The target is the cysteine-rich CPCC domain-containing protein of Listeria booriae.

Target sequence: MNHEEEVLLECFCCHYLTIKERGNYEICAVCGWEDDGSNNKEIYSNANHMTLLEGQANFQKKHHSIKTIDLEISLKIREKYFLAE

Starting nanobody binder, numbered sequentially along the chain: QVQLQESGGGLVQAGGSLRLSCTTSGFTLSITQLSWFRQAPGEEREFVGAIEVRTGSTYYADSVKGRFTISRDNAKNTFYLQMNSLKTEDTAVYYCAAIILRPLGNLGYRITEYWGQGTQVTVSS

Predicted structure:
Amino acid sequence: MNHEEEVLLECFCCHYLTIKERGNYEICAVCGWEDDGSNNKEIYSNANHMTLLEGQANFQKKHHSIKTIDLEISLKIREKYFLAE
Amino acid sequence: QVQLQESGGGLVQAGGSLRLSCTTSGFTLSITQLSWFRQAPGEEREFVGAIEVRTGSTYYADSVKGRFTISRDNAKNTFYLQMNSLKTEDTAVYYCAAIILRPLGNLGYRITEYWGQGTQVTVSS
């Protein structure tokens, strides 16, 4: 049986599996959060110019308020990236 | 031993219907997502649709939305792709793919993708 394997880490902002190395300032392909390694919601992230809590809220607000576009984005996301359980 | 086997492909006239099956066996972990892809000669593989196994939620590419439906039969470990109102543009080899997420601890996951061998669908005008 043909199969492929990959190991990914959860983006702290959107919780999709998009990060290869924690704290290496990789940009999440789903939400754009730059991973500075911090999972503290209240600490200001210089790389992202906001707190993680603000980033999480912005992601949820965008997807909640744009249902048709969100569905199309969700199909593209489901094609390449997976939500952490 | 993990296996995915597609079946149900064939020749059908435009406007017709066809149901593909994807039979799963040998999986010791729960499948997270079952996806259908297709590939026409000389083209890149194209996403058709998927089902999230835990929730039953389905997703479809715009080109097939409203015409194709994915469903599951738990008793047979089988997933279906019902294709209605077929067009010549739907001619392709259709593949099913099973995705398993395995937690490794501390927010890391191993993502394993299993692929079937494909089944030919030919839609004549």

All structures and binding effects described here are inferred by computation, not measured.

## Mutant 1

Does Tyr109Gly give the binder better affinity than the starting design has?

Prediction: No, far poorer affinity. In CDR3, Tyr109 pairs its backbone with target Leu8, packs against Leu17 and Ala84, and hydrogen-bonds to the Glu85 backbone. The mutant cannot be placed reliably, probably because glycine removes that packing and loosens the loop.

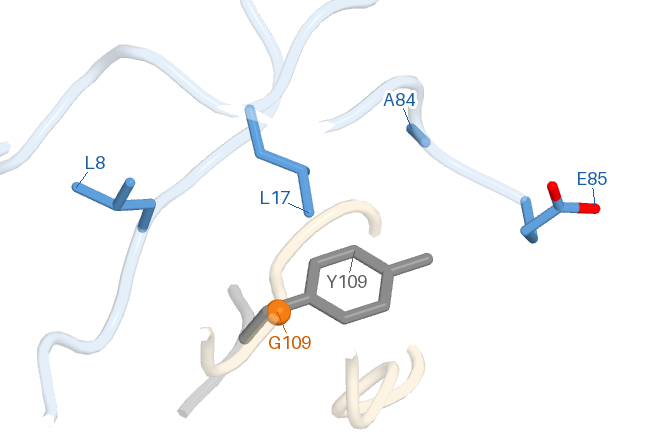
Tyr109Gly is shown with the old side chain gray, the new residue orange, and target Leu8, Leu17, Ala84 and Glu85 blue. In every panel, a dashed line is a polar contact in that particular model; the text counts only contacts that most of the models share.

## Mutant 2

Would Tyr114Arg compromise the binder's hold on the target?

Prediction: Yes, likely severely. Tyr114 of CDR3 rests against target His3. With arginine, no dependable complex emerges, suggesting that a flexible, charged chain cannot replace the ring.

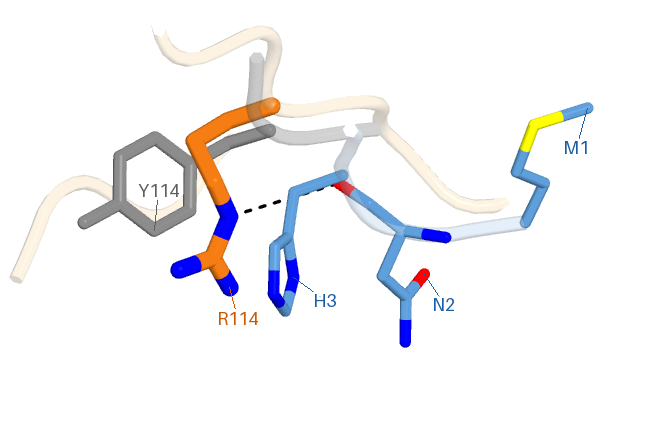
Tyr114Arg is shown with target Met1, Asn2 and His3.

## Mutant 3

If we make Gln33Arg, do we lose affinity?

Prediction: No, we gain a great deal, and this becomes the current lead. Gln33 of CDR1 only grazes target Arg78 and Phe82. Arginine packs against Phe82 and hydrogen-bonds to the target backbone at Arg78, Glu79 and Tyr81. Its length probably brings its donor groups within reach of those carbonyls.

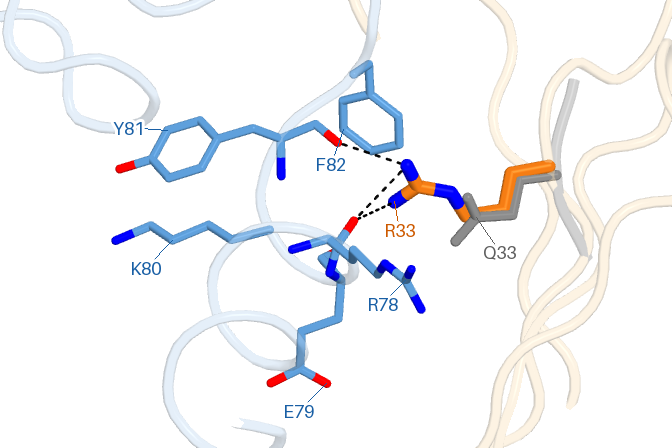
Gln33Arg is shown with target Arg78 through Phe82.

## Mutant 4

Is complex formation favoured or disfavoured by Leu101Phe/Arg110Lys/Thr112Val?

Prediction: Strongly disfavoured. In the current lead's CDR3, Leu101 contacts target Leu17 and Phe82, Arg110 meets target Val7, and Thr112 meets target His3 and Glu5. The mutant's placement is uncertain, and no single substitution can be blamed.

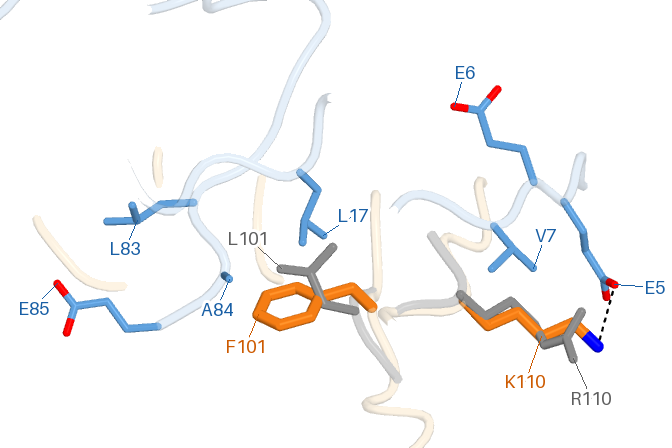
Leu101Phe and Arg110Lys appear among target residues including Glu5, Val7 and Leu17.

## Mutant 5

Does binding get worse or better with Arg110His?

Prediction: Worse, most likely. Arginine lies against target Val7, whereas histidine packs against and hydrogen-bonds to target Glu5. The new bond apparently does not make up for arginine's reach or its positive charge beside an acidic strand.

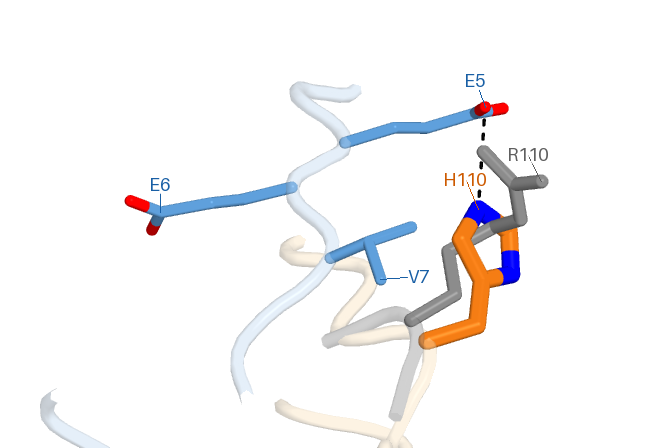
Arg110His is shown with target Glu5, Glu6 and Val7.

## Mutant 6

Does Gly108Asp damage binding?

Prediction: It does; binding suffers badly. Gly108 of CDR3 lightly brushes target Leu8 and Leu9, and aspartate leaves no convincing binding mode. The loop may need glycine's small size or backbone freedom.

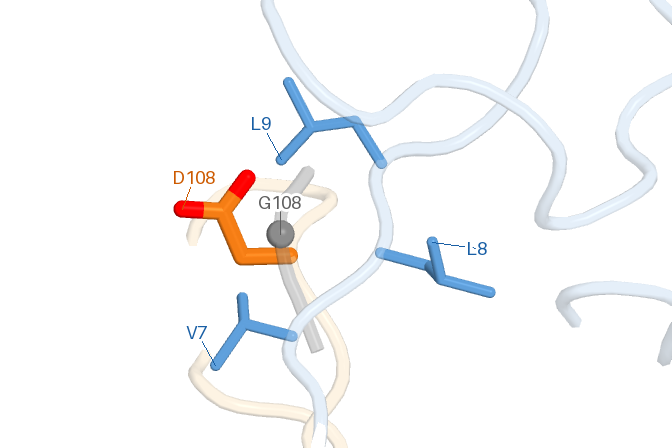
Gly108Asp is shown with target Val7, Leu8 and Leu9.

## Mutant 7

Does Tyr59Met/Ile111Leu/Tyr114Arg give better affinity than the current lead has?

Prediction: No, much poorer affinity. Tyr59 of CDR2 leans on target helix residues Leu75 and Arg78, while Ile111 of CDR3 fits against target Leu8, Leu17 and Phe82. The new contacts are unresolved. Tyr114Arg, already harmful alone in the starting design, could suffice to explain the loss.

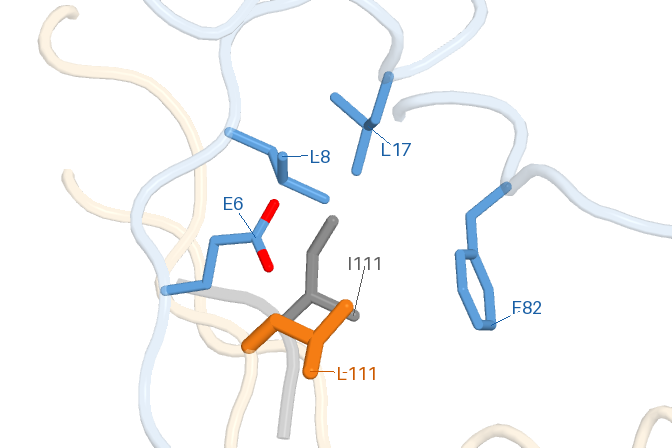
Ile111Leu is shown with target Glu6, Leu8, Leu17 and Phe82.

## Mutant 8

Would Thr112His compromise the binder's hold?

Prediction: Yes, probably by a wide margin. Thr112 sits against target His3 and Glu5, between binder residues that pair with the target's backbone. No trustworthy arrangement results with histidine, whose larger ring may disturb that pairing.

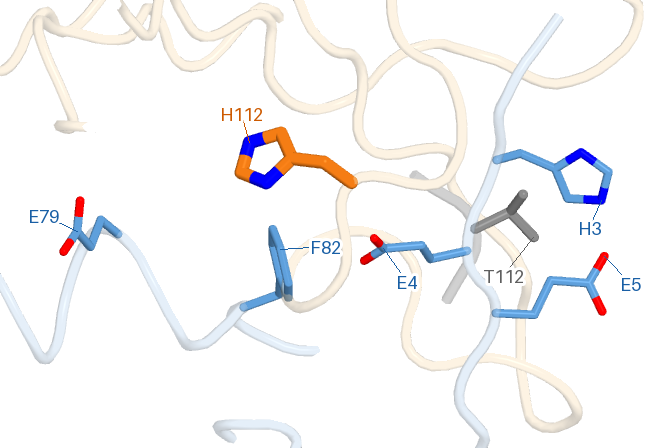
Thr112His, laid onto the current lead's pose, appears with target His3, Glu4, Glu5, Glu79 and Phe82.

## Mutant 9

If we make Tyr59Gln/Ile111Val/Tyr114Arg, do we lose affinity?

Prediction: Yes, affinity falls sharply. The binder gives up the rings facing the target's helix and His3, and shortens a hydrophobic side chain facing target Leu17 and Phe82. It has no clear placement, and Tyr114Arg again obscures the other substitutions' effects.

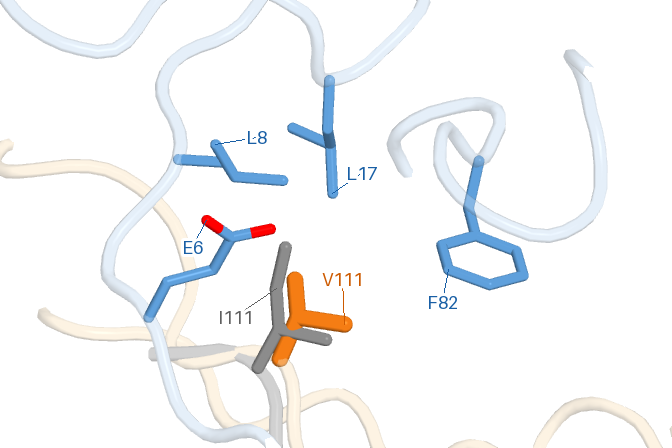
Ile111Val is shown with target Glu6, Leu8, Leu17 and Phe82.

## Mutant 10

Is complex formation favoured or disfavoured by Leu101Asn/Arg110Met/Thr112Lys?

Prediction: Heavily disfavoured. Polar asparagine may suit target Leu17 and Phe82 poorly, methionine removes a charge beside target Val7, and lysine adds length near target His3 and Glu5. The modelled complex is unreliable, and these effects cannot be separated.

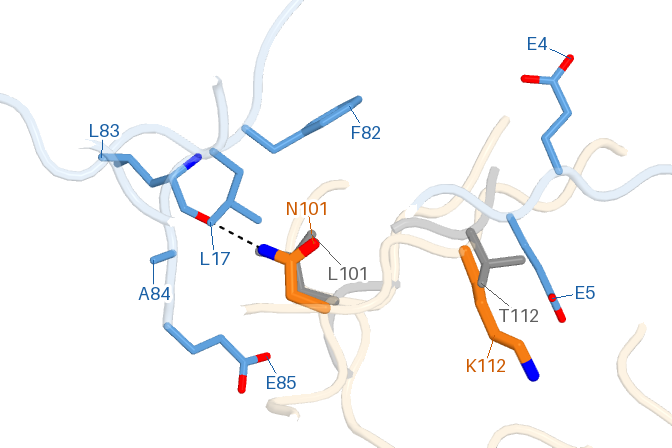
Leu101Asn and Thr112Lys appear among target residues including Glu5, Leu17 and Phe82.

## Mutant 11

Does binding get worse or better with Gly108Phe?

Prediction: Far worse, most likely. A bulky ring replaces glycine beside target Leu8 and Leu9, and the binder finds no well-defined position. Since aspartate also fares badly, space or backbone shape seems more important than charge.

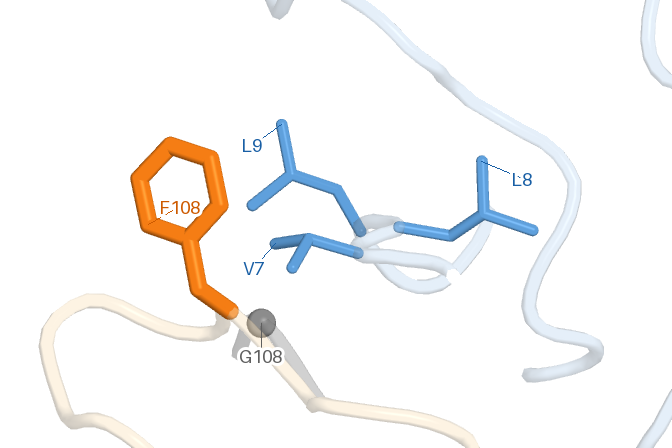
Gly108Phe is shown with target Val7, Leu8 and Leu9.

## Mutant 12

Does Ile99Phe/Leu107Pro/Ile111Ala damage binding?

Prediction: It does, severely. In CDR3, Ile99 and Ile111 touch target Phe82, while Leu107 pairs its backbone with target Glu10. Proline lacks an amide hydrogen and could break that pairing, but with combined substitutions and no dependable structure, the cause stays open.

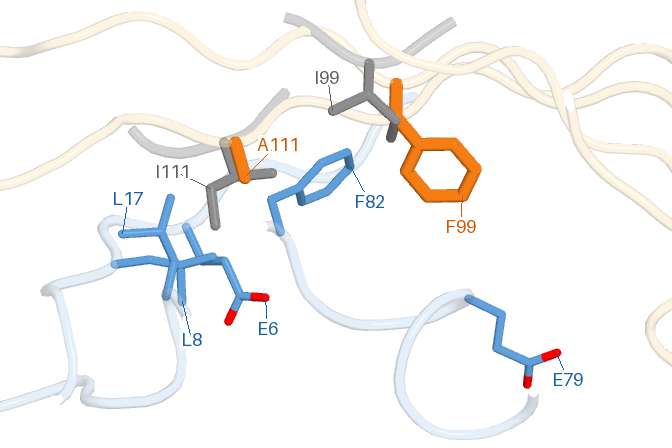
Ile111Ala and Ile99Phe appear with target Glu6, Leu8, Leu17, Glu79 and Phe82.

## Mutant 13

Does Leu107His give better affinity than the current lead has?

Prediction: Yes, better affinity, so it joins Gln33Arg in the current lead. Histidine keeps leucine's backbone bond to target Glu10 and its contact with target Phe12. The polar ring adds a hydrogen bond to Glu10, plausibly explaining the gain.

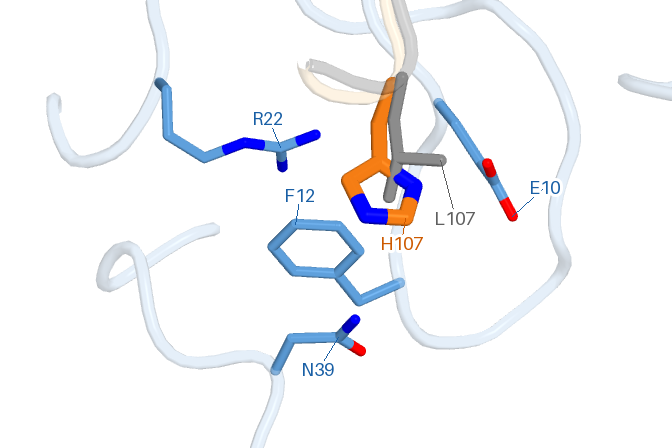
Leu107His is shown with target Glu10, Phe12, Arg22 and Asn39.

## Mutant 14

Would Ile111Ala compromise the binder's hold?

Prediction: Yes, likely weakening it. Alanine retains the backbone bond to target Glu6 and contact with Leu8, but no longer reaches Leu17 or Phe82. Binder Arg110 also loses target Val7. This hydrophobic patch seems to need a larger side chain.

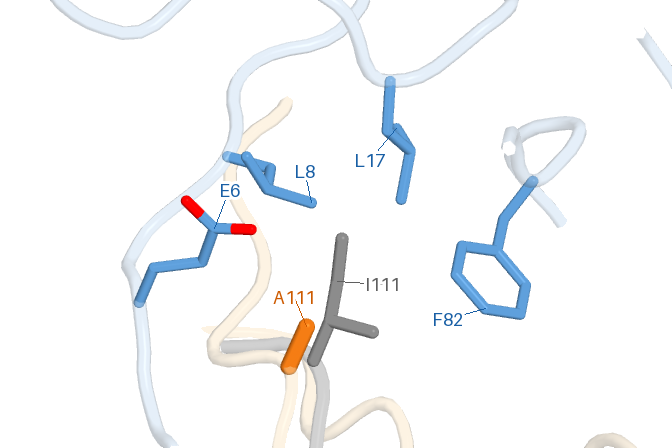
Ile111Ala is shown with target Glu6, Leu8, Leu17 and Phe82.

## Mutant 15

If we make Arg33Ser/His107Arg/Tyr109Trp, do we lose affinity?

Prediction: Yes, affinity falls steeply. Ser33 makes no lasting target contact, Trp109 lacks tyrosine's bond to the target's Glu85 backbone, and binder Tyr59 loses a bond to the target's Arg78 backbone. Arg107 does gain a salt bridge with target Glu10. Losing Arg33 is a plausible cause, though it is not isolated here.

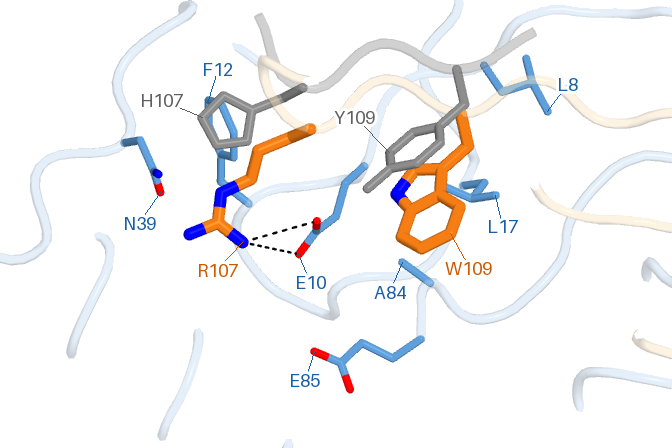
Tyr109Trp and His107Arg appear among target residues including Glu10, Phe12, Leu17 and Glu85.

## Mutant 16

Is complex formation favoured or disfavoured by Ser30Pro/Ile99Val/Glu113Ile?

Prediction: Favoured, and all three enter the current lead. Neither residue at CDR1 position 30 steadily touches the target, and Val99 preserves the contact with target Phe82. In CDR3, Ile113 keeps the backbone bond to target Glu4 while removing a negative charge beside it, and Arg110 gains packing against target Glu5. Reduced repulsion may explain the improvement, but none of these substitutions is tested alone.

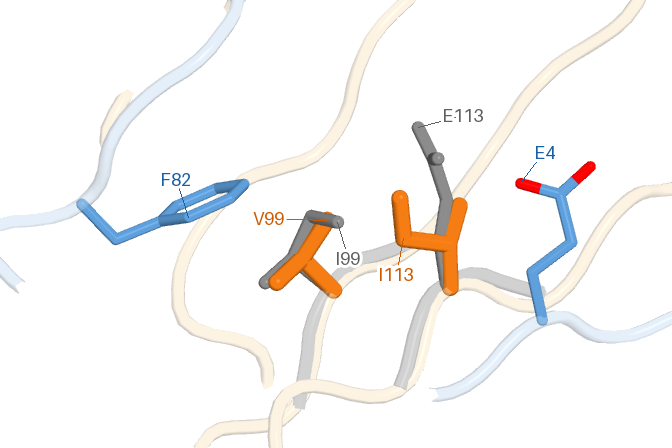
Glu113Ile and Ile99Val appear with target Glu4 and Phe82.

## Mutant 17

Does binding get worse or better with Leu101Ile/Tyr109Arg/Arg110Ser?

Prediction: Much worse, most likely. In the current lead, Leu101 and Tyr109 both contact target Leu17, and Arg110 forms a salt bridge with target Glu5. The mutant cannot be positioned with confidence; altered packing and the lost bridge may both contribute.

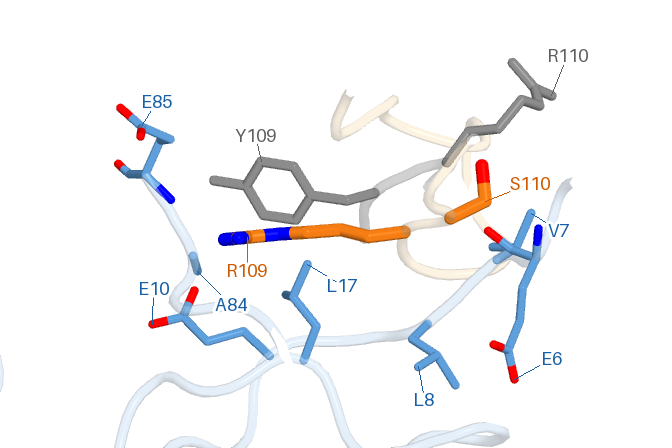
Tyr109Arg and Arg110Ser, laid onto the current lead's pose, appear among target residues including Val7, Leu8, Leu17 and Glu85.

## What the predictions favour

The best design carries Ser30Pro/Gln33Arg/Ile99Val/Leu107His/Glu113Ile. Its interface is confidently modelled, and it is predicted to bind far better than the starting design.

Final sequence: QVQLQESGGGLVQAGGSLRLSCTTSGFTLPITRLSWFRQAPGEEREFVGAIEVRTGSTYYADSVKGRFTISRDNAKNTFYLQMNSLKTEDTAVYYCAAVILRPLGNHGYRITIYWGQGTQVTVSS

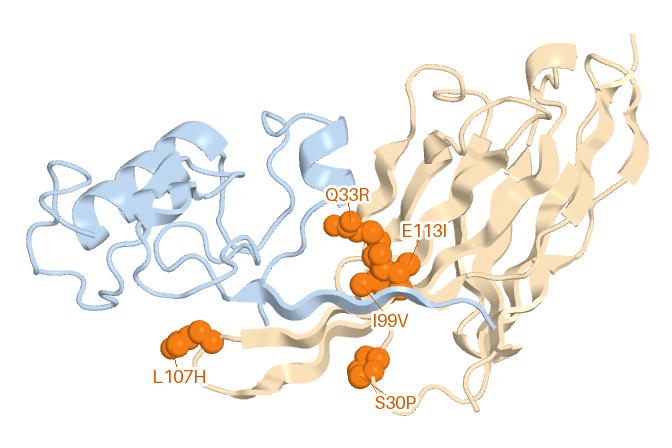
The final complex shows the target in pale blue, the binder in pale orange, and side chains differing from the start as orange spheres.

The predictions favour a binder whose backbone at 107, 109, 111, 113 and 115 pairs with target Glu10, Leu8, Glu6, Glu4 and Asn2. Along this stretch, they prefer a hydrogen-bonding histidine at 107, tyrosine rings at 109 and 114, arginine at 110 and, more tentatively, an uncharged residue at 113. Aliphatic side chains at binder positions 99, 101 and 111 cover the target's hydrophobic patch around Leu17 and Phe82, while binder Arg33 bonds to the backbone at the end of the target helix, against which binder Phe47 and Tyr59 rest.

In the binder, the predictions argue against adding a side chain at Gly108, putting histidine at 110 or 112, shrinking Ile111 to alanine, or giving up Arg33, Tyr109 or Tyr114.